The target is the ATP-dependent DNA helicase Hel308-like domain-containing protein from Candidatus Poseidoniales.

Target sequence: MGLRKATEIIAGLDDETTLSPYSILHLIATVPDFMVLWPRKPEEKLLMTKRLAHEGHELVTRDLLMASNLDLDPLVHTKSALTMEDWIEELSHRGIEQKLGVAPGDLRVRIDLADWLLYASKEITRHEEGDDALLQQPRKQLIEMLDELRLRIINGCRPDLLELVSIRGVGRVRARHMAKYGVRTVDDVLELTEKDQQRLADEWGWSRQLVDGIMEKAGKVRRALRRR

Starting nanobody, numbered sequentially along the chain: QVQLQESGGGLVQAGGSLRLSCAASGNISSIRGVGWYRQAPGKEREFVASIFSDGTTNYADSVKGRFTISRDNAKNTVYLQMNSLKPEDTAVYYCAVWPRGRGEPFLEPKYWGQGTQVTVSS

Structure prediction before any mutation:
């Protein structure tokens, strides 16, 4: 199934079908350009079989796989989607490798492919011809979902961290650590006192150079947000 | 100044449930976030859960899926619903507040309750 067809399926879902990050990632994993992840361990096959059975109506590709008579293994697509879901739900590299047998390098390749395919899907949705002003709001909502999912896949985080991870030097681990203390926005970072900044250095193991750089980059991000 | 009073602790069998309450008084308009911490004998105090003024919640990995933090703004009270309790959840549970305001610290709570004992028997 090509990306254009997959995108049209997502865009054509009725209001009664729940569209989730997982279902989008599962569909992305069926595209020929995606490098499939093969199940290896018996326990991962059980996990994948349970997920496939439990999430059946969210998996828009299931009926196509069953009807197409293609030599496709639905467990392969499920493993790929589960791996990316665990990543955007902030499971560690070690946790993903222990659970699913996916090494960090293999994960990085799939993250990059998913990012590119999600971008392409967004552009297809944005340029879709047809009727029309009446469909602009559903397409705008899908574009926003795809944009958010891209940021989540690039950064490996839940949506609440997306502002923090926009600051260079703040990745998923540092962002989640700060969020536990209520530092959640660029403004929150800029309001960190000198005592807070010293605690980052003394207690969290951040170099002072790193802390200073993050404060500078947070300032740049805030200026960029305000110009919009 | 904010004063915190925990309640709801007690003895419960493994698999049971408890709901802790943290009632806040004083300058409650200056609360940015409320958290629960716990300290078992001989161990350091550890983070359990937090809820912020925008409703966003965080949980320690060891309690995720079993504990739920919530807030009742009308009563100025934060709750910690603890389900499927295990003996390793035994600790003194503390409510803590991060104040809102210019110059207030972010990375440590400023105000703490006295704590409430939770004991989970096997």
């Amino acid at each position: 199934m090509g990306l254009r067809k997959a995108t049209e399926i997502i865009a054509g879902l009725d209001d009664e079908t729940t569209l989730s990050p997982y279902s989008i990632l599962h569909l992305i994993a069926t595209v020929p350009d995606f490098m499939v992840l093969w199940p290896r361990k018996p326990e991962e096959k059980l996990l994948m079989t349970k997920r496939l059975a439990h999430e059946g109506h969210e998996l828009v590709t299931r009926d196509l796989l069953m009807a197409s008579n293609l030599d496709l293994d639905p467990l392969v697509h499920t493993k790929s989607a589960l791996t990316m879901e665990d990543w955007i739900e902030e499971l560690s590299h070690r946790g993903i490798e222990q659970k699913l047998g996916v090494a960090p390098g293999d994960l990085r390749v799939r993250i990059d492919l998913a990012d590119w395919l999600l971008y392409a899907s967004k552009e297809i949705t944005r340029h879709e011809e047809g009727d029309d002003a009446l469909l602009q709001q559903p397409r705008k909502q899908l574009i926003e979902m795809l944009d958010e999912l891209r940021l989540r896949i690039i950064n490996g985080c839940r949506p609440d961290l997306l502002e923090l991870v926009s600051i260079r030097g703040v990745g998923r681990v540092r962002a989640r650590h700060m969020a536990k203390y209520g530092v959640r926005t660029v403004d929150d970072v800029l309001e960190l006192t000198e005592k807070d900044q010293q605690r980052l250095a003394d207690e969290w193991g951040w170099s002072r150079q790193l802390v200073d750089g993050i404060m500078e980059k947070a300032g740049k991000v805030r200026r960029a947000l305000r110009r919009r | 100044q904010v004063q915190l009073q925990e309640s709801g602790g007690g003895l419960v069998q493994a698999g049971g449930s408890l709901r802790l309450s943290c009632a806040a008084s004083g300058n409650i308009s200056s609360i940015r976030g409320v958290g629960w911490y716990r300290q078992a004998p001989g161990k350091e105090r550890e983070f359990v859960a937090s809820i912020f003024s925008d409703g966003t919640t965080n949980y320690a990995d060891s309690v995720k899926g079993r504990f739920t933090i919530s807030r009742d703004n009308a009563k100025n009270t934060v709750y910690l619903q603890m389900n499927s309790l295990k003996p390793e959840d035994t600790a003194v549970y503390y409510c803590a507040v991060w104040p809102r305001g210019r110059g207030e610290p972010f990375l440590e709570p400023k105000y703490w309750g006295q704590g409430t004992q939770v004991t989970v028997s096997s």

All structures and binding effects here are computed rather than measured, so they may be mistaken.

## Mutant 1: F52L/G103D

The change is F52L in CDR2 with G103D in CDR3, and the predicted hold on the target is far looser. The binder's F52 ring lies against target Y181 and G182, while G103 only grazes target T193. The mutant cannot be placed reliably. Leucine may cover that patch poorly, or aspartate may constrain the loop, but the two effects cannot be separated. We keep the starting design.

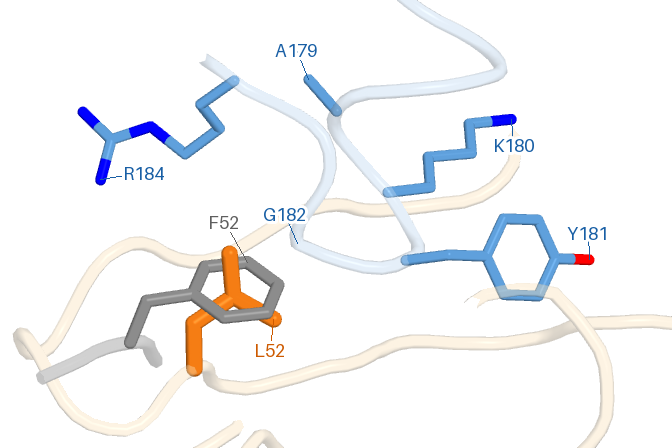
F52L near target K180, Y181 and G182, with the old side chain gray, the new one orange and target residues blue. Only one of the repeated predictions is pictured each time, with dashes for its possible hydrogen bonds; the text goes by what most predictions agree on, which may be fewer bonds.

## Mutant 2: P105R/L107V

If P105R/L107V is made in CDR3, binding is likely to be much poorer. Binder P105 only brushes target D196, but L107 nestles among target Y181, D196, L200 and W204, and its backbone hydrogen-bonds to D196. No convincing complex emerges for the mutant. Shortening such a well-surrounded leucine looks costly, although losing proline's rigidity could also matter. Neither mutation is kept.

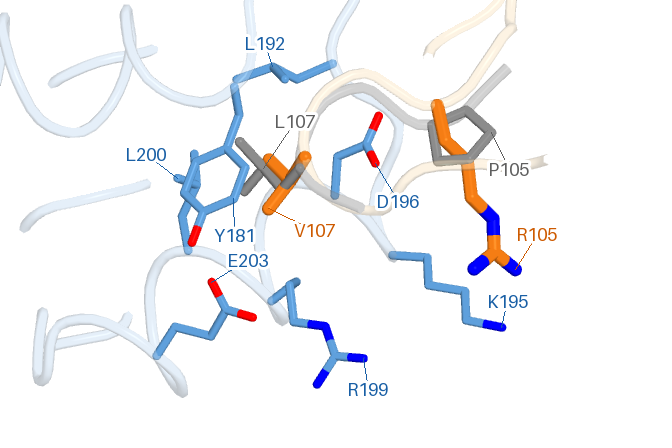
P105R/L107V beside target Y181, K195, D196, R199 and L200.

## Mutant 3: T56Y/F106L

The T56Y/F106L variant is predicted to bind better. In CDR2, T56 scarcely reaches target R184, whereas tyrosine rests against target D160, A179 and R184 and hydrogen-bonds to D160 and R176. In CDR3, L106 gives up phenylalanine's contact with target D188 but retains V183, E191, L192 and the backbone bond to D196.

Elsewhere, binder S50 gains a hydrogen bond to the target's K180 backbone, and L107 adds contact with target L192 and a backbone bond to R199. Tyrosine's longer reach seems the likeliest explanation, though it is never tested alone. This becomes the best design so far.

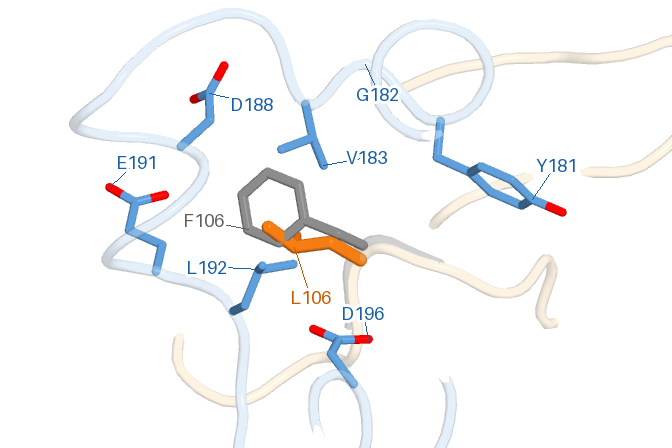
F106L among target V183, D188, E191, L192 and D196.

## Mutant 4: L107V

The change is now L107V alone, and the modelled grip is far weaker. Valine still touches target Y181 and D196 and leans on R199, but it loses L192, L200, W204 and the backbone bond to R199. The binder shifts, and its E108 no longer lies against target R199. Leucine's extra carbon apparently lets it fill a hydrophobic recess that valine cannot, which could also account for mutant 2. L107 stays.

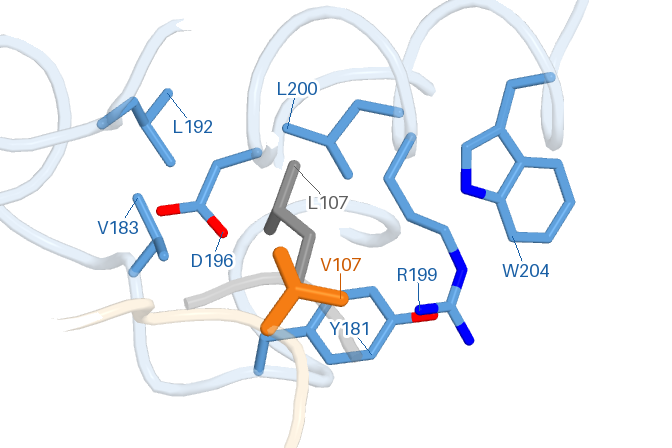
L107V with target Y181, L192, L200 and W204.

## Mutant 5: S50P

With S50P in CDR2, binding is expected to improve. Serine's hydrogen bond to the target's K180 backbone disappears, leaving proline in glancing contact with that residue. Binder Y56 also lets go of target D160, while framework F47 gains contact with target Y181. Proline may stiffen the strand or help seat F47, though the contacts alone do not clearly explain the gain. P50 is carried forward.

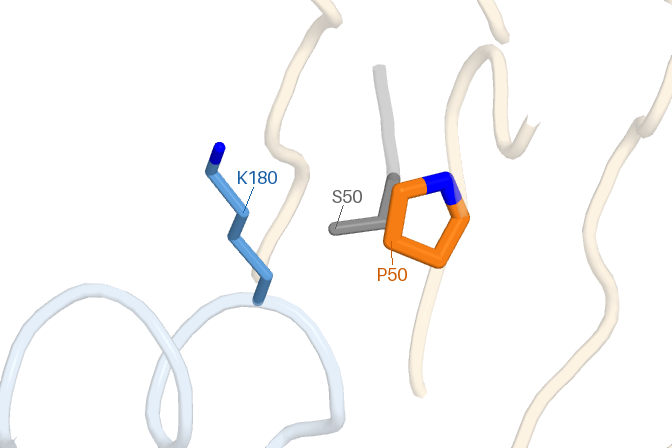
S50P next to target K180.

## Mutant 6: G103K

The G103K variant is predicted to bind about as well as the best design so far. Glycine and lysine alike merely skim target T193, suggesting that this part of CDR3 has room for a long, charged side chain but offers it no partner. We keep glycine.

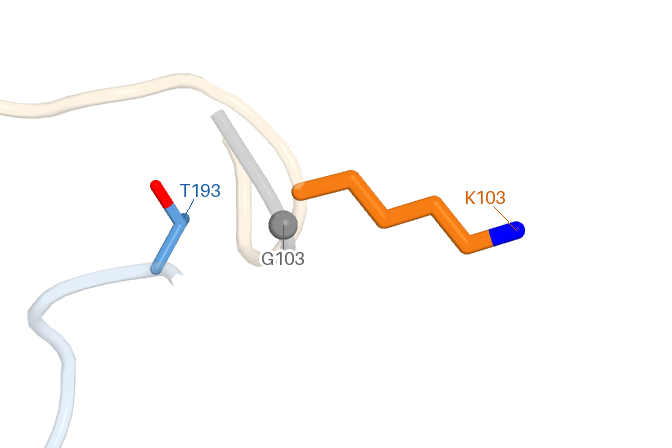
G103K near target T193.

## Mutant 7: W98M/L107Y

Here the change is W98M/L107Y in CDR3, and the computed hold is much looser. Both original residues touch target Y181, and L107 also reaches target L192, L200 and W204. The mutant has no dependable binding orientation. Tyrosine may be too bulky and polar for leucine's niche, and methionine removes an aromatic neighbor of Y181, so either could be responsible. Both are dropped.

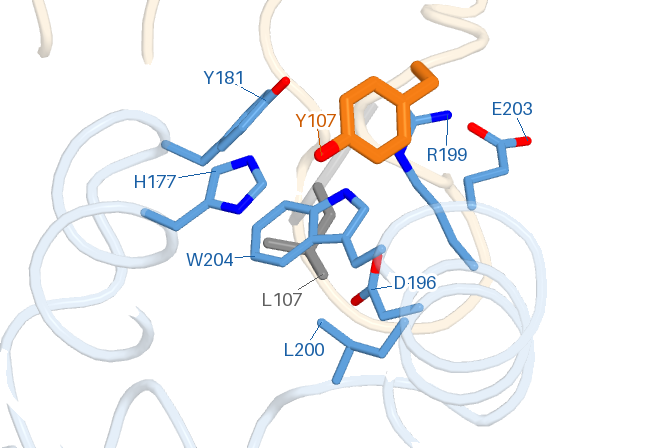
L107Y laid onto the earlier design's pose, among target Y181, D196, L200 and W204.

## Mutant 8: G103K/L106V

If G103K/L106V is made, binding is likely to be far poorer. K103 again just grazes target T193. V106 keeps the backbone hydrogen bond to target D196 but loses leucine's packing against V183, E191 and L192, and binder E108 loses its salt bridge to target K195. Since G103K alone is about neutral, valine is the probable cause: it seems too short for a surface that both leucine and phenylalanine reach. The pair is set aside.

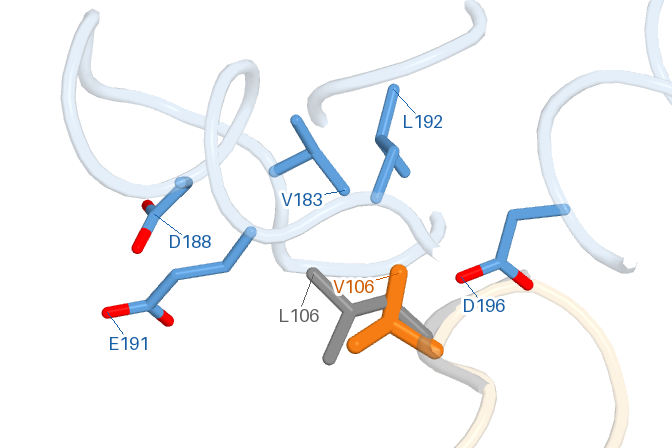
L106V beside target V183, E191, L192 and D196.

## Mutant 9: R32E

The R32E variant is predicted to bind far worse. From CDR1, R32 donates a hydrogen bond to the backbone of target Y181, and with glutamate there the binder's placement becomes uncertain. A carboxylate cannot donate that bond and would sit poorly against a backbone carbonyl, which plausibly explains the loss. R32 is retained.

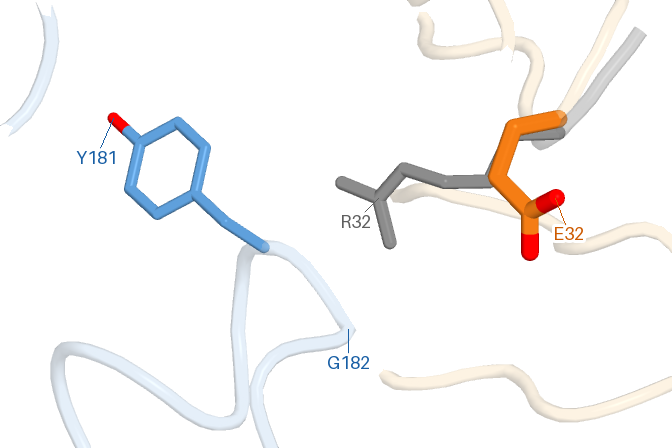
R32E laid onto the earlier design's pose, near target Y181 and G182.

## Mutant 10: N58D/W98F

The change is N58D in CDR2 with W98F in CDR3, and the predicted hold is tighter. The partners stay the same, with binder residue 58 against target K180 and residue 98 against target Y181. Aspartate may complement the lysine's charge, although no salt bridge appears, and the smaller ring may fit more comfortably. The contacts do not reveal which mutation helps. Both join the best design so far.

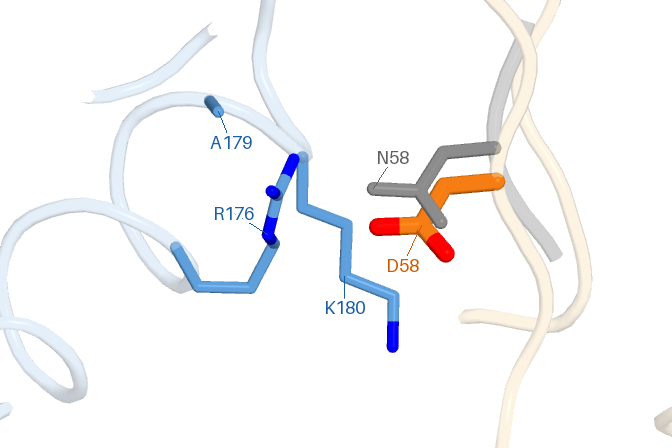
N58D with target R176, A179 and K180.

## Mutant 11: P50E/F98S

With P50E/F98S, binding is expected to be much poorer. In the best design so far, P50 sits against target K180 and F98 against target Y181, but the mutant yields no trustworthy arrangement. Serine probably leaves Y181 poorly covered, and glutamate may be hard to accommodate despite the nearby lysine. Neither goes forward.

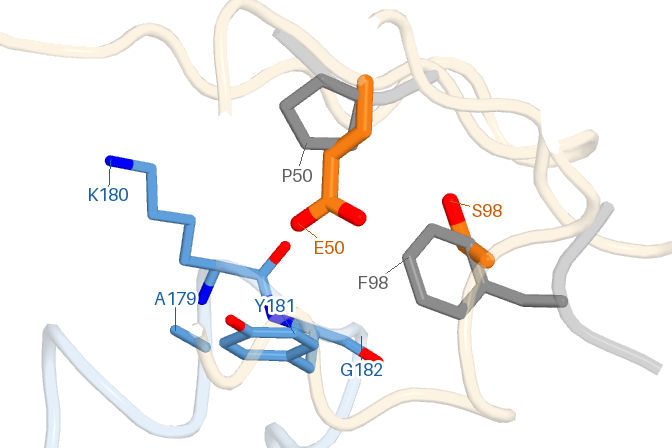
P50E/F98S laid onto the earlier design's pose, beside target K180 and Y181.

## Mutant 12: P50A/Y59F

The P50A/Y59F variant, altered twice in CDR2, is computed to bind worse. Alanine only brushes target K180, where proline fits closely, and F59 loses tyrosine's faint contact with the same lysine. Binder F47 also comes away from target Y181, and E108 stops lying along target K195. This fits the idea that proline helps seat F47, though Y59F may contribute. P50 and Y59 remain.

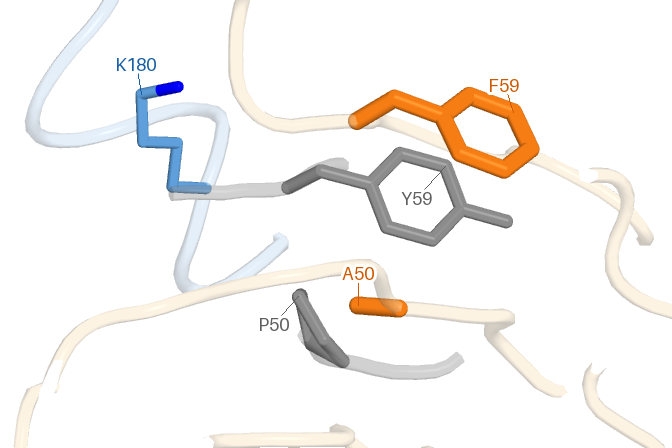
P50A/Y59F around target K180.

## Mutant 13: D58V

The change is D58V, and the modelled hold is neither tighter nor looser. Valine rests on target K180 just as aspartate does. Binder Y56 regains its packing and hydrogen bond with target D160, and P109 meets target Y181, while F47 and E108 lose their packing against target Y181 and K195, respectively. These exchanges may cancel out, and a negative charge at position 58 appears dispensable. We stay with D58.

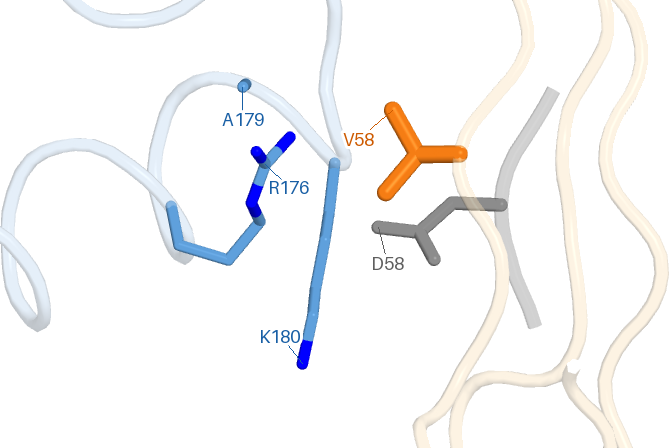
D58V near target R176, A179 and K180.

## Mutant 14: F98Y/E104R

If F98Y/E104R is made in CDR3, binding is likely to be poorer. Y98 still lies against target Y181. E104 lightly touches target T193 and D196, whereas arginine grazes only T193. Binder F47 and E108 lose the same packing as in mutant 13, this time with nothing gained. The added hydroxyl or the reversed charge could be unsettling the interface, but we cannot tell which. Neither is adopted.

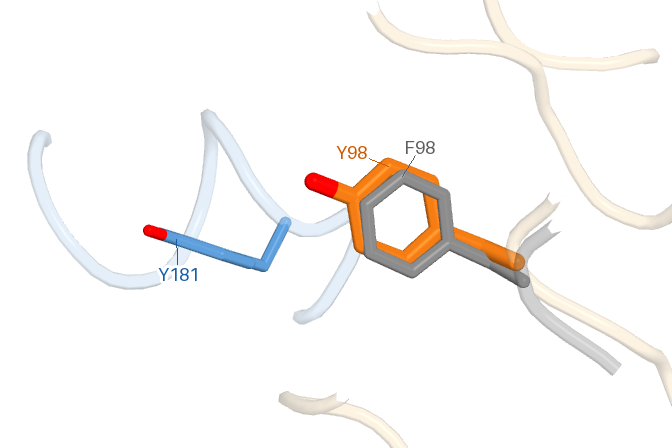
F98Y beside target Y181.

## Mutant 15: R32Y/P105H

The R32Y/P105H variant is predicted to bind much worse. It replaces both the arginine that bonds to the target's Y181 backbone and the proline that now rests on target K195, and its position on the target is unresolved. Given R32E, losing arginine is a reasonable suspect, but histidine could also reshape CDR3. The best design so far is unchanged.

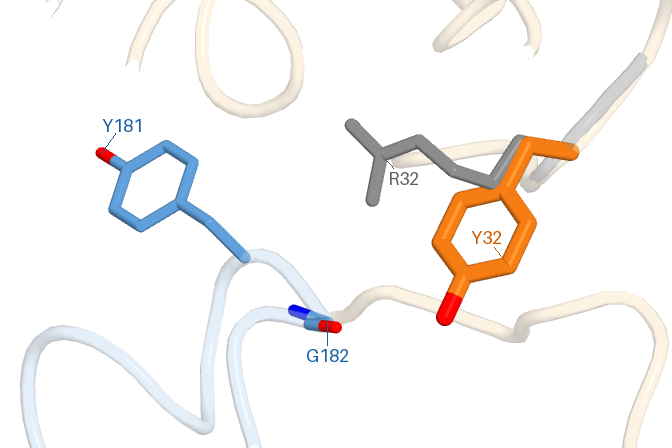
R32Y laid onto the earlier design's pose, next to target Y181 and G182.

## The overall best design

Mutant 10 is the overall best, carrying S50P/T56Y/N58D/W98F/F106L. It is predicted to bind far better than the starting nanobody, with a confidently modelled interface.

Final sequence: QVQLQESGGGLVQAGGSLRLSCAASGNISSIRGVGWYRQAPGKEREFVAPIFSDGYTDYADSVKGRFTISRDNAKNTVYLQMNSLKPEDTAVYYCAVFPRGRGEPLLEPKYWGQGTQVTVSS

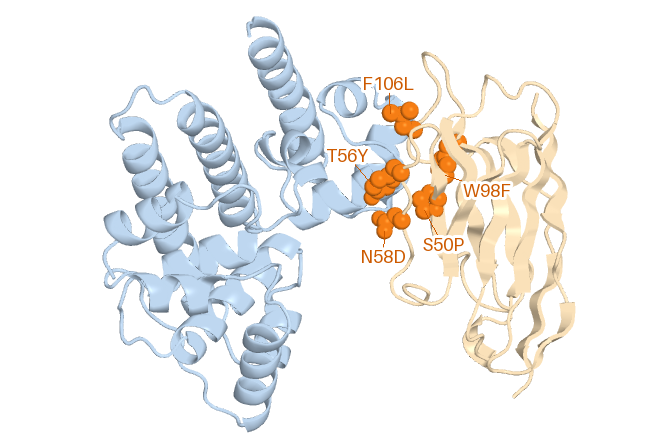
The whole final complex, with the target pale blue, the binder pale orange and the side chains that differ from the start as orange spheres.

## What this target wants

The predictions favor a binder that surrounds target K180 and Y181 and reaches into the neighboring hydrophobic surface with CDR3. Binder position 107 does best with leucine, which reaches target L192, L200 and W204. Position 106 calls for a hydrophobic side chain long enough to meet target V183 and L192, such as leucine or phenylalanine. Both positions bond through their backbones to target D196, but those bonds do not make up for lost packing.

Around target Y181, the favored arrangement is arginine at binder position 32, bonding to the backbone, and phenylalanines at 47, 52 and 98. Beside target K180, proline is preferred at 50, while 58 accepts aspartate or valine. Binder Y56 reaches target R176, A179 and R184. Salt bridges join binder D54 to target R184 and binder E108 to target K195 and R199, although neither acid is tested by mutation.

The clearest things to avoid are valine at 106 or 107 and glutamate at 32. Tyrosine at 107, leucine at 52, replacements for P105, and methionine, serine or tyrosine at 98 are also suspect, though each is seen only alongside another mutation.